Student: The target is the NitT/TauT family transport system ATP-binding protein from Eubacterium: MDIELKDINVAYDGHQVLNHFSAIFPQGTVTGICGPSGVGKTTVLRLLAHLITPDSGEISGLPGENRIAYVFQENRLLPWYDIRQNIAFVLESSEEHSRIEGILKMVGLSEVGDKRPDTLSGGMKKRVALARAFCKSADLLLLDEPFTGLDQALKRQIMADFLKLWQKDRRTTVLVSHDAAELECLCTNRIDLSVIGSDKVDSIKESET

The starting minibinder is: PPENLLVLGKAKAPDGRILYILINLESSVAAYFQGGRLIVKGLFRGRKAEAALPLPEDSDMAEIKRAAKRYVDTLRQ

Here is the predicted structure of the unmutated complex.
């Protein structure tokens, strides 16, 4: 089922961030959200993640919070637990747990399960976070600036790991990125917030004609 | 609008304690009872964060979420 945002309004401290915003996230695609910093990209992601509710408007087709997998810009590994435990903590079914080692192998990390996060490189931690998201039987995958801070060679490798995992799963995915090359490589379509949901001036000019 | 703190999962630690894994955009924490208090332990904006909160051990999930959220909200300030 497609996810649809209809006439969404969101304000923070009296500042309108989304203004009558509408968008469709087609099922089984990777939709990129782009636009300048502060335009509302993270706010859209917060709505999709059930972290906020809109001030007005409707959201349809959105999976429940237990059916969402999330990859943050930070890797979010709990430092007191090993890698296998960090993945297992977000899983419920035995089928999900049985995928842990295989998915770690797909991202080149076949022997890290008993290691602690502080023994891994930043790139290895990112691969674990991707593996964790794909182990979960979720209907929606949300990616918040997932490749930011990586050098270009490592970014390409981790993006390839993402595509390998995604093509086996075909999960509905929303990617927030400021990098046009990431969007071009990974996304089947884009939503540019600078054009769609935050224009404060262009409608006035068009009405004068 | 106020940001929620979502229950990502319920897990069992190696020592048998039940952990609630809670997230929002800035934090990822495990919440569990130890020594008559609610321990909230995790990461806020990538940095370690830990607190022992006064909450009864028979508290339900909604109360645990609210207590954890109040703590996490103080870390923004």
């Amino acid at each position: 089922m497609d996810i649809e945002l209809k006439d969404i309004n969101v304000a923070y401290d009296g500042h309108q961030v989304l203004n009558h915003f509408s968008a469709i996230f087609p099922q089984g695609t990777v939709t990129g959200i782009c636009g300048p910093s502060g335009v509302g990209k993270t706010t859209v992601l917060r709505l999709l993640a059930h972290l906020i509710t809109p001030d007005s408007g409707e959201i349809s087709g959105l999976p429940g919070e237990n059916r969402i997998a999330y990859v943050f810009q930070e890797n979010r590994l709990l430092p007191w637990y090993d890698i296998r435990q960090n993945i297992a903590f977000v899983l419920e079914s035995s089928e999900e747990h049985s995928r842990i080692e295989g998915i770690l192998k797909m991202v080149g990390l076949s022997e890290v399960g008993d290691k602690r996060p502080d023994t891994l490189s930043g790139g290895m931690k990112k691969r674990v976070a991707l593996a964790r998201a794909f182990c979960k039987s979720a209907d929606l995958l949300l990616l918040d600036e997932p490749f930011t801070g990586l050098d270009q060679a490592l970014k390409r490798q981790i993006m390839a790991d993402f595509l390998k995992l995604w093509q086996k799963d075909r999960r509905t995915t929303v990617l927030v990125s400021h990098d046009a090359a990431e969007l071009e490589c990974l996304c089947t379509n884009r939503i540019d917030l600078s054009v769609i949901g935050s224009d404060k001036v262009d409608s006035i000019k068009e009405s004068e004609t | 609008p106020p940001e929620n703190l979502l229950v990502l999962g319920k897990a069992k630690a190696p020592d048998g304690r039940i952990l609630y894994i809670l997230i929002n955009l800035e934090s990822s924490v495990a919440a569990y009872f130890q020594g008559g208090r609610l321990i909230v332990k995790g990461l806020f904006r990538g940095r370690k964060a830990e607190a022992a909160l006064p909450l009864p051990e028979d508290s339900d999930m909604a109360e645990i979420k609210r207590a954890a959220k109040r703590y996490v909200d103080t870390l923004r300030q």

All structures and binding outcomes here are computed predictions, not measurements.

What happens with lysine in place of binder Glu3, which forms a salt bridge with target Arg46 and rests against Leu51 and Ile52?

Tutor: The variant ranks worse than the start. Lys3 keeps only the contact with target Ile52, and losing the charge pair is the likely cost.

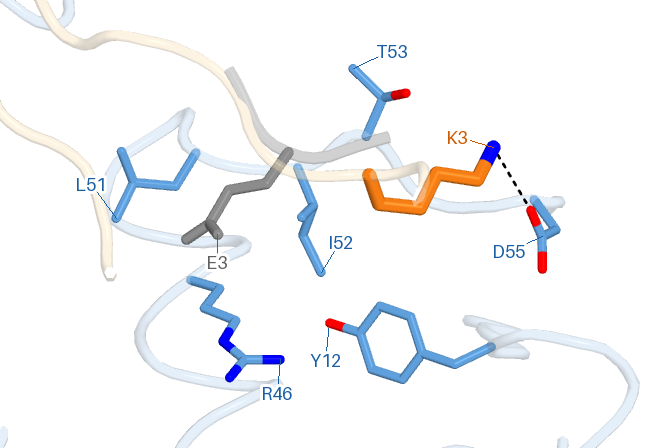
Lysine (orange) in place of binder Glu3 (gray), with target Arg46, Leu51 and Ile52 (blue). In every panel, a dashed line is a polar contact in that particular model; the discussion ignores those that don't recur across predictions.

Student: And tryptophan in place of binder Ser27, whose backbone hydrogen-bonds to target Arg76?

Tutor: It is predicted to be neutral. The bond survives, needing no particular side chain, and new contacts between binder Glu50 and target Trp80 bring no evident benefit.

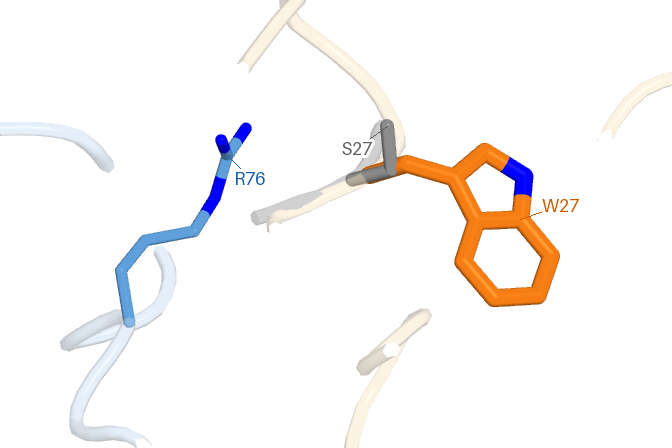
Tryptophan in place of binder Ser27, with target Arg76.

Student: Binder Leu25, in a loop, lies against target Arg46, Leu51, Tyr70 and Phe72, and its backbone bonds to Arg76. What about serine in its place?

Tutor: That scores far above the start and becomes the running best. Ser25 keeps the Phe72 contact and backbone bond. Elsewhere, binder Val7, Leu8 and Ile21 gain contacts with target Glu65, Arg132 and Leu78, respectively. A polar residue may suit this partly polar site, letting the neighboring strands settle differently.

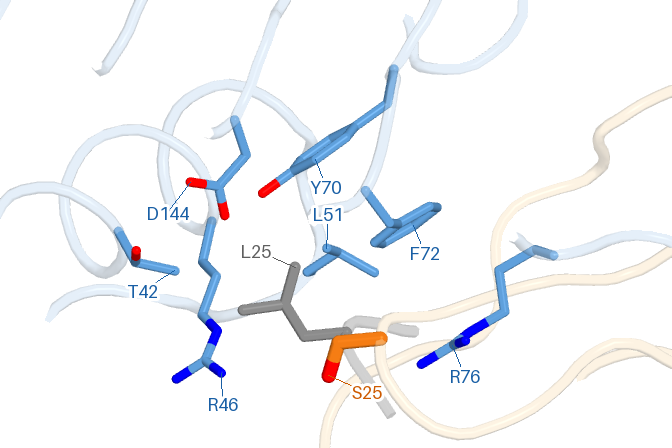
Serine in place of binder Leu25, with target Arg46, Leu51, Tyr70 and Phe72.

Student: What about glutamine in place of that Ser25, beside target Phe72?

Tutor: It ranks about the same, so serine stays. Gln25 keeps serine's contacts and hydrogen-bonds to target Tyr70. Since this longer residue is tolerated, leucine's drawback may be its branching or hydrophobicity more than its size.

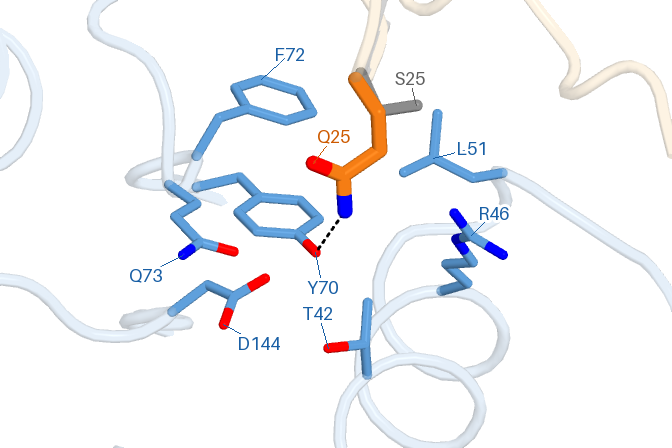
Glutamine in place of binder Ser25, with target Tyr70 and Phe72.

Student: Binder Asn4 hydrogen-bonds to the backbone of target His50 and touches Leu51. How does glutamate fare in its place?

Tutor: The modelled interaction is essentially unchanged. The His50 bond goes, while packing and a backbone bond with Leu51 remain, suggesting that the lost bond is dispensable.

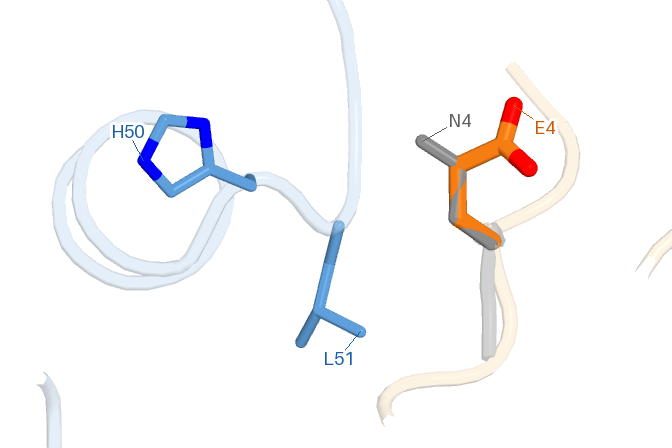
Glutamate in place of binder Asn4, with target His50 and Leu51.

Student: And arginine in place of binder Glu3, the partner of target Arg46?

Tutor: That ranks far worse than the running best. Arg3 loses the salt bridge and only grazes target Leu51, and binder Ser25 leaves target Phe72. A positive charge seems ill-suited beside Arg46.

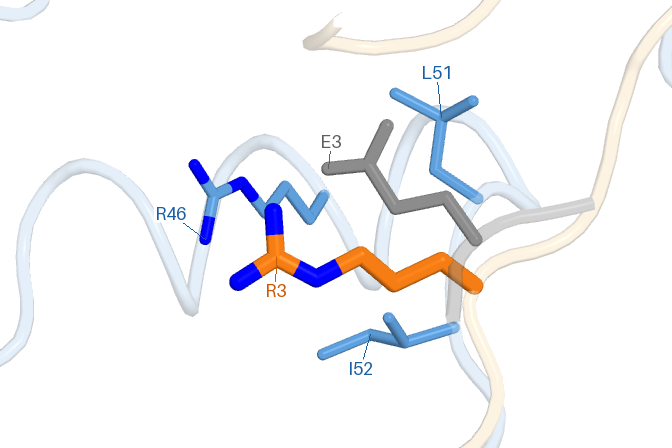
Arginine in place of binder Glu3, with target Arg46 and Leu51.

Student: In the binder's helix, Lys65 forms a salt bridge with target Glu65. What does arginine do in its place?

Tutor: It scores level with the running best. Arg65 preserves the bridge, so either positive side chain appears to serve.

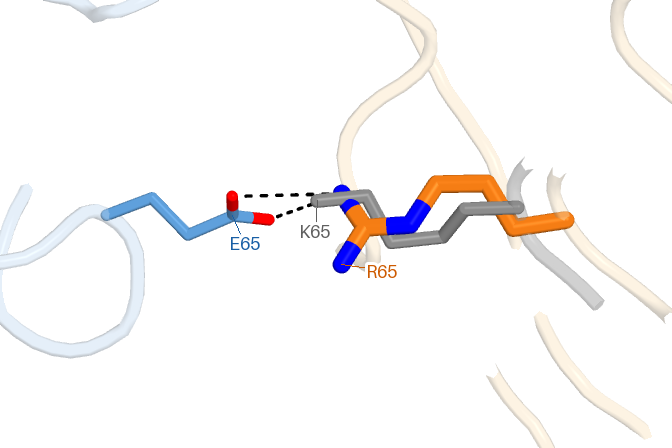
Arginine in place of binder Lys65, with target Glu65.

Student: What about valine in place of binder Gly42, a strand residue that just brushes target Trp80?

Tutor: The modelled interaction gets stronger, and Val42 joins Ser25 in the running best. Valine hardly reaches Trp80 either, but binder Leu19 now meets target Tyr81, and the hydrogen bonding to target Arg76 moves from binder Asn24 to Glu26 and Ser28. Valine favors strands, so it may help indirectly by steadying the sheet.

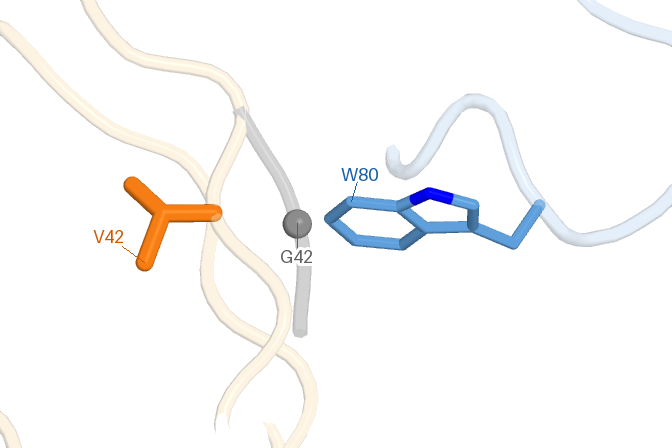
Valine in place of binder Gly42, with target Trp80.

Student: And phenylalanine in place of binder Ser27, now only skimming target Arg76?

Tutor: The ranking hardly moves. Phe27 is just as marginal against Arg76. Like tryptophan, it apparently finds little to grip here.

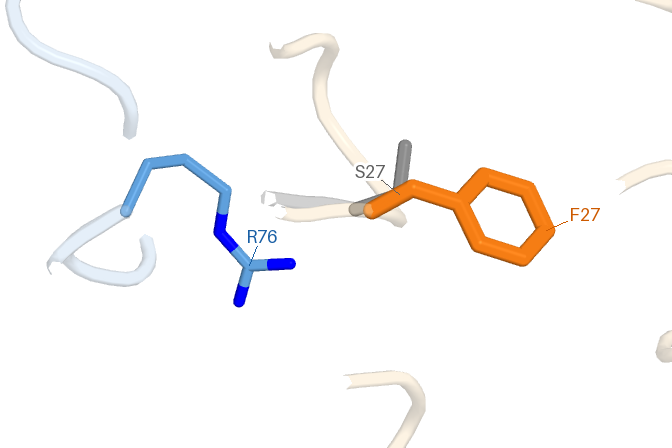
Phenylalanine in place of binder Ser27, with target Arg76.

Student: How about methionine in place of binder Leu43, which sits against target Pro79?

Tutor: This change is predicted to be neutral. Met43 holds the same contact, as is plausible for a hydrophobic side chain of similar size.

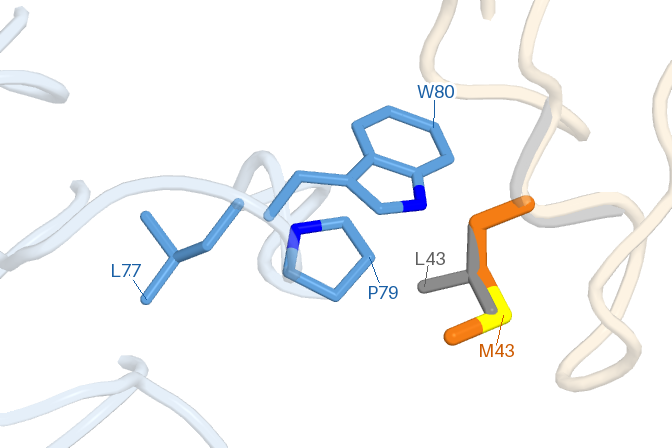
Methionine in place of binder Leu43, with target Pro79 and Trp80.

Student: With Val42 present, binder Glu3 still pairs with target Arg46. What does arginine in its place do now?

Tutor: The variant is far inferior by the score. Arg3 sits close to Arg46, probably turning attraction into repulsion, and binder Asn4 loses its bond to target His50.

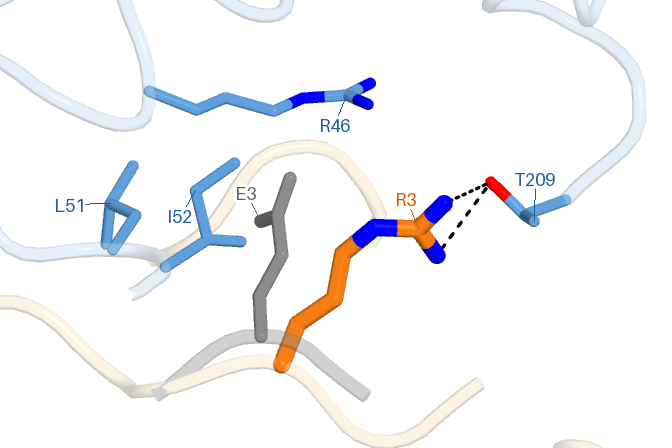
Arginine in place of binder Glu3, with target Arg46, Leu51 and Ile52.

Student: Binder Ala30, on a strand, nestles against target Trp80 and Tyr81. What about tryptophan in its place?

Tutor: The modelled interaction gets much weaker. Trp30 touches target Leu78 and Trp80 but not Tyr81, and binder Ser28 loses its bonds to the target backbone at Arg76 and Leu77. The bulky ring probably disturbs a close fit along this loop.

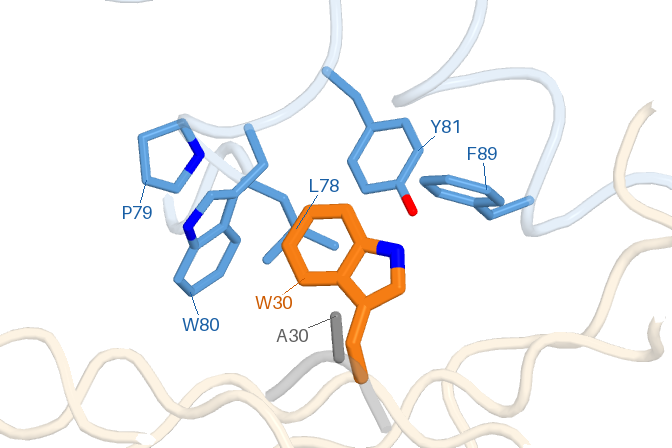
Tryptophan in place of binder Ala30, with target Leu78, Trp80 and Tyr81.

Student: And glutamate in place of binder Leu43, next to target Pro79?

Tutor: It ranks alongside the running best. Glu43 still leans on Pro79, suggesting that the carbon stretch shared by leucine, methionine and glutamate is enough.

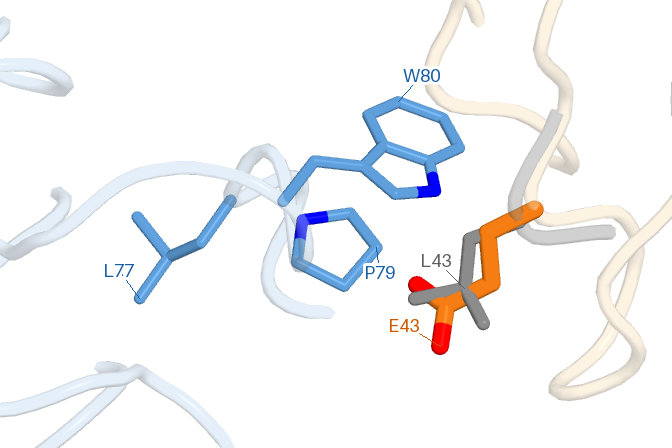
Glutamate in place of binder Leu43, with target Pro79 and Trp80.

Student: What about arginine in place of binder Glu26, a loop residue whose backbone bonds to target Arg76?

Tutor: That is predicted to be deleterious. Arg26 loses the bond and scarcely contacts Arg76, perhaps because the like charges push the loop away.

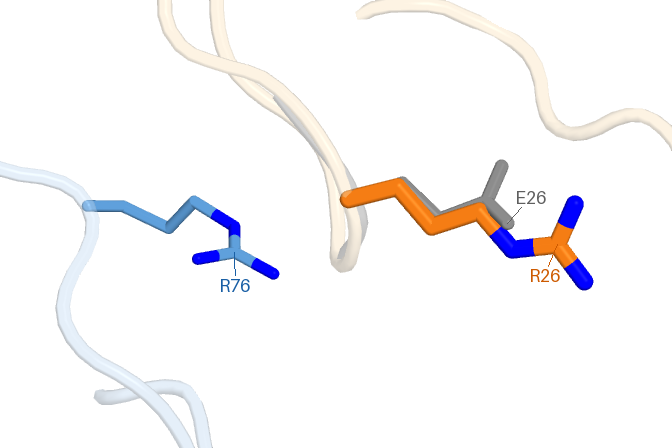
Arginine in place of binder Glu26, with target Arg76.

Student: Binder Asn24 makes only glancing contact with target Leu51, Phe72 and Arg76. How does aspartate fare in its place?

Tutor: It scores below the running best. Asp24 gains a backbone bond to Arg76, but binder Glu26 loses its own, while binder Ser25 and Leu8 part from target Phe72 and Arg132, respectively. Those losses may outweigh the gain.

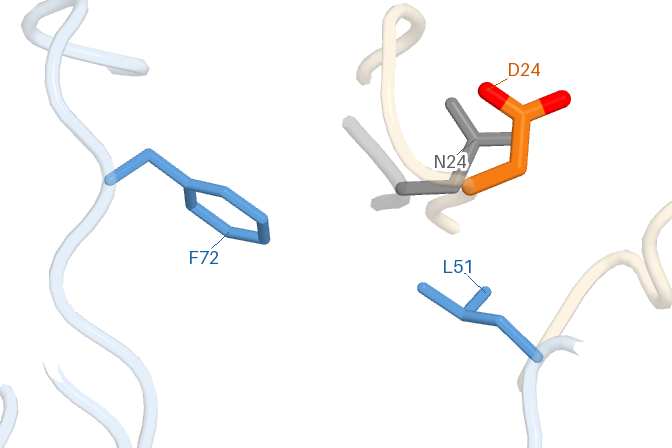
Aspartate in place of binder Asn24, with target Leu51 and Phe72.

Student: And aspartate in place of binder Asn4, bonded to target His50 and Leu51?

Tutor: The two score about the same, so asparagine stays. Like glutamate, Asp4 drops the His50 bond and keeps its hold on Leu51, again suggesting that the side-chain amide matters little.

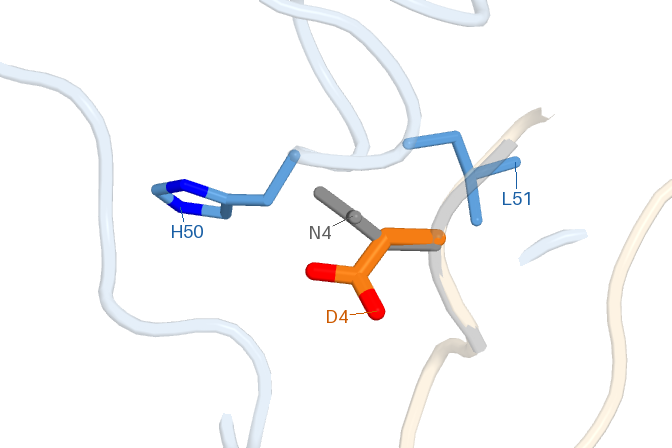
Aspartate in place of binder Asn4, with target His50 and Leu51.

Student: What about glycine in place of binder Ile21, a strand residue pressed against target Leu78 and Phe89?

Tutor: It ranks better and becomes the running best. Gly21 hardly touches either, but binder Leu8 now reaches Leu78, binder Lys10 pairs backbones with Phe89, and binder Leu6 meets target Tyr70. Removing the side chain may let the first strand lie closer to the target.

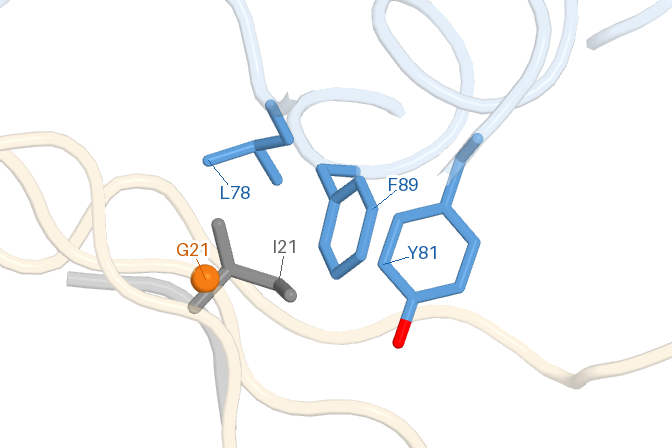
Glycine in place of binder Ile21, with target Leu78, Tyr81 and Phe89.

Student: Which design is best overall?

Tutor: The one carrying Gly21, Ser25 and Val42 ranks far better than the start and has a confidently predicted interface: PPENLLVLGKAKAPDGRILYGLINSESSVAAYFQGGRLIVKVLFRGRKAEAALPLPEDSDMAEIKRAAKRYVDTLRQ

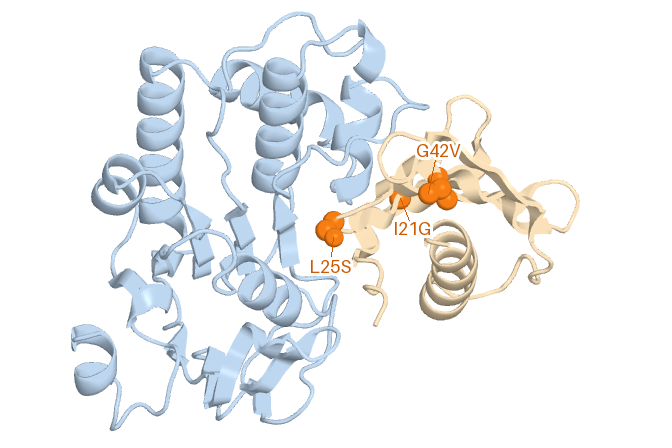
The whole complex, with the target pale blue, the binder pale orange and side chains that differ from the start as orange spheres.

Student: What does this target want from a binder?

Tutor: The predictions favor glutamate at binder position 3, facing target Arg46, and a polar residue at 25, beside target Phe72. They favor small residues, glycine at 21 and alanine at 30, against the surface formed by target Leu78, Trp80, Tyr81 and Phe89, and valine over glycine at binder position 42. Binder Leu8, Ala11 and Leu19 provide hydrophobic packing around target Phe89, though no variant tests them. Lysine or arginine at binder position 65 pairs with target Glu65, and binder positions 4, 27 and 43 tolerate the changes tried.

On the binder, the predictions argue against positive charge at 3 or 26, near the target's arginines, against aspartate at 24, and against a bulky ring at 30.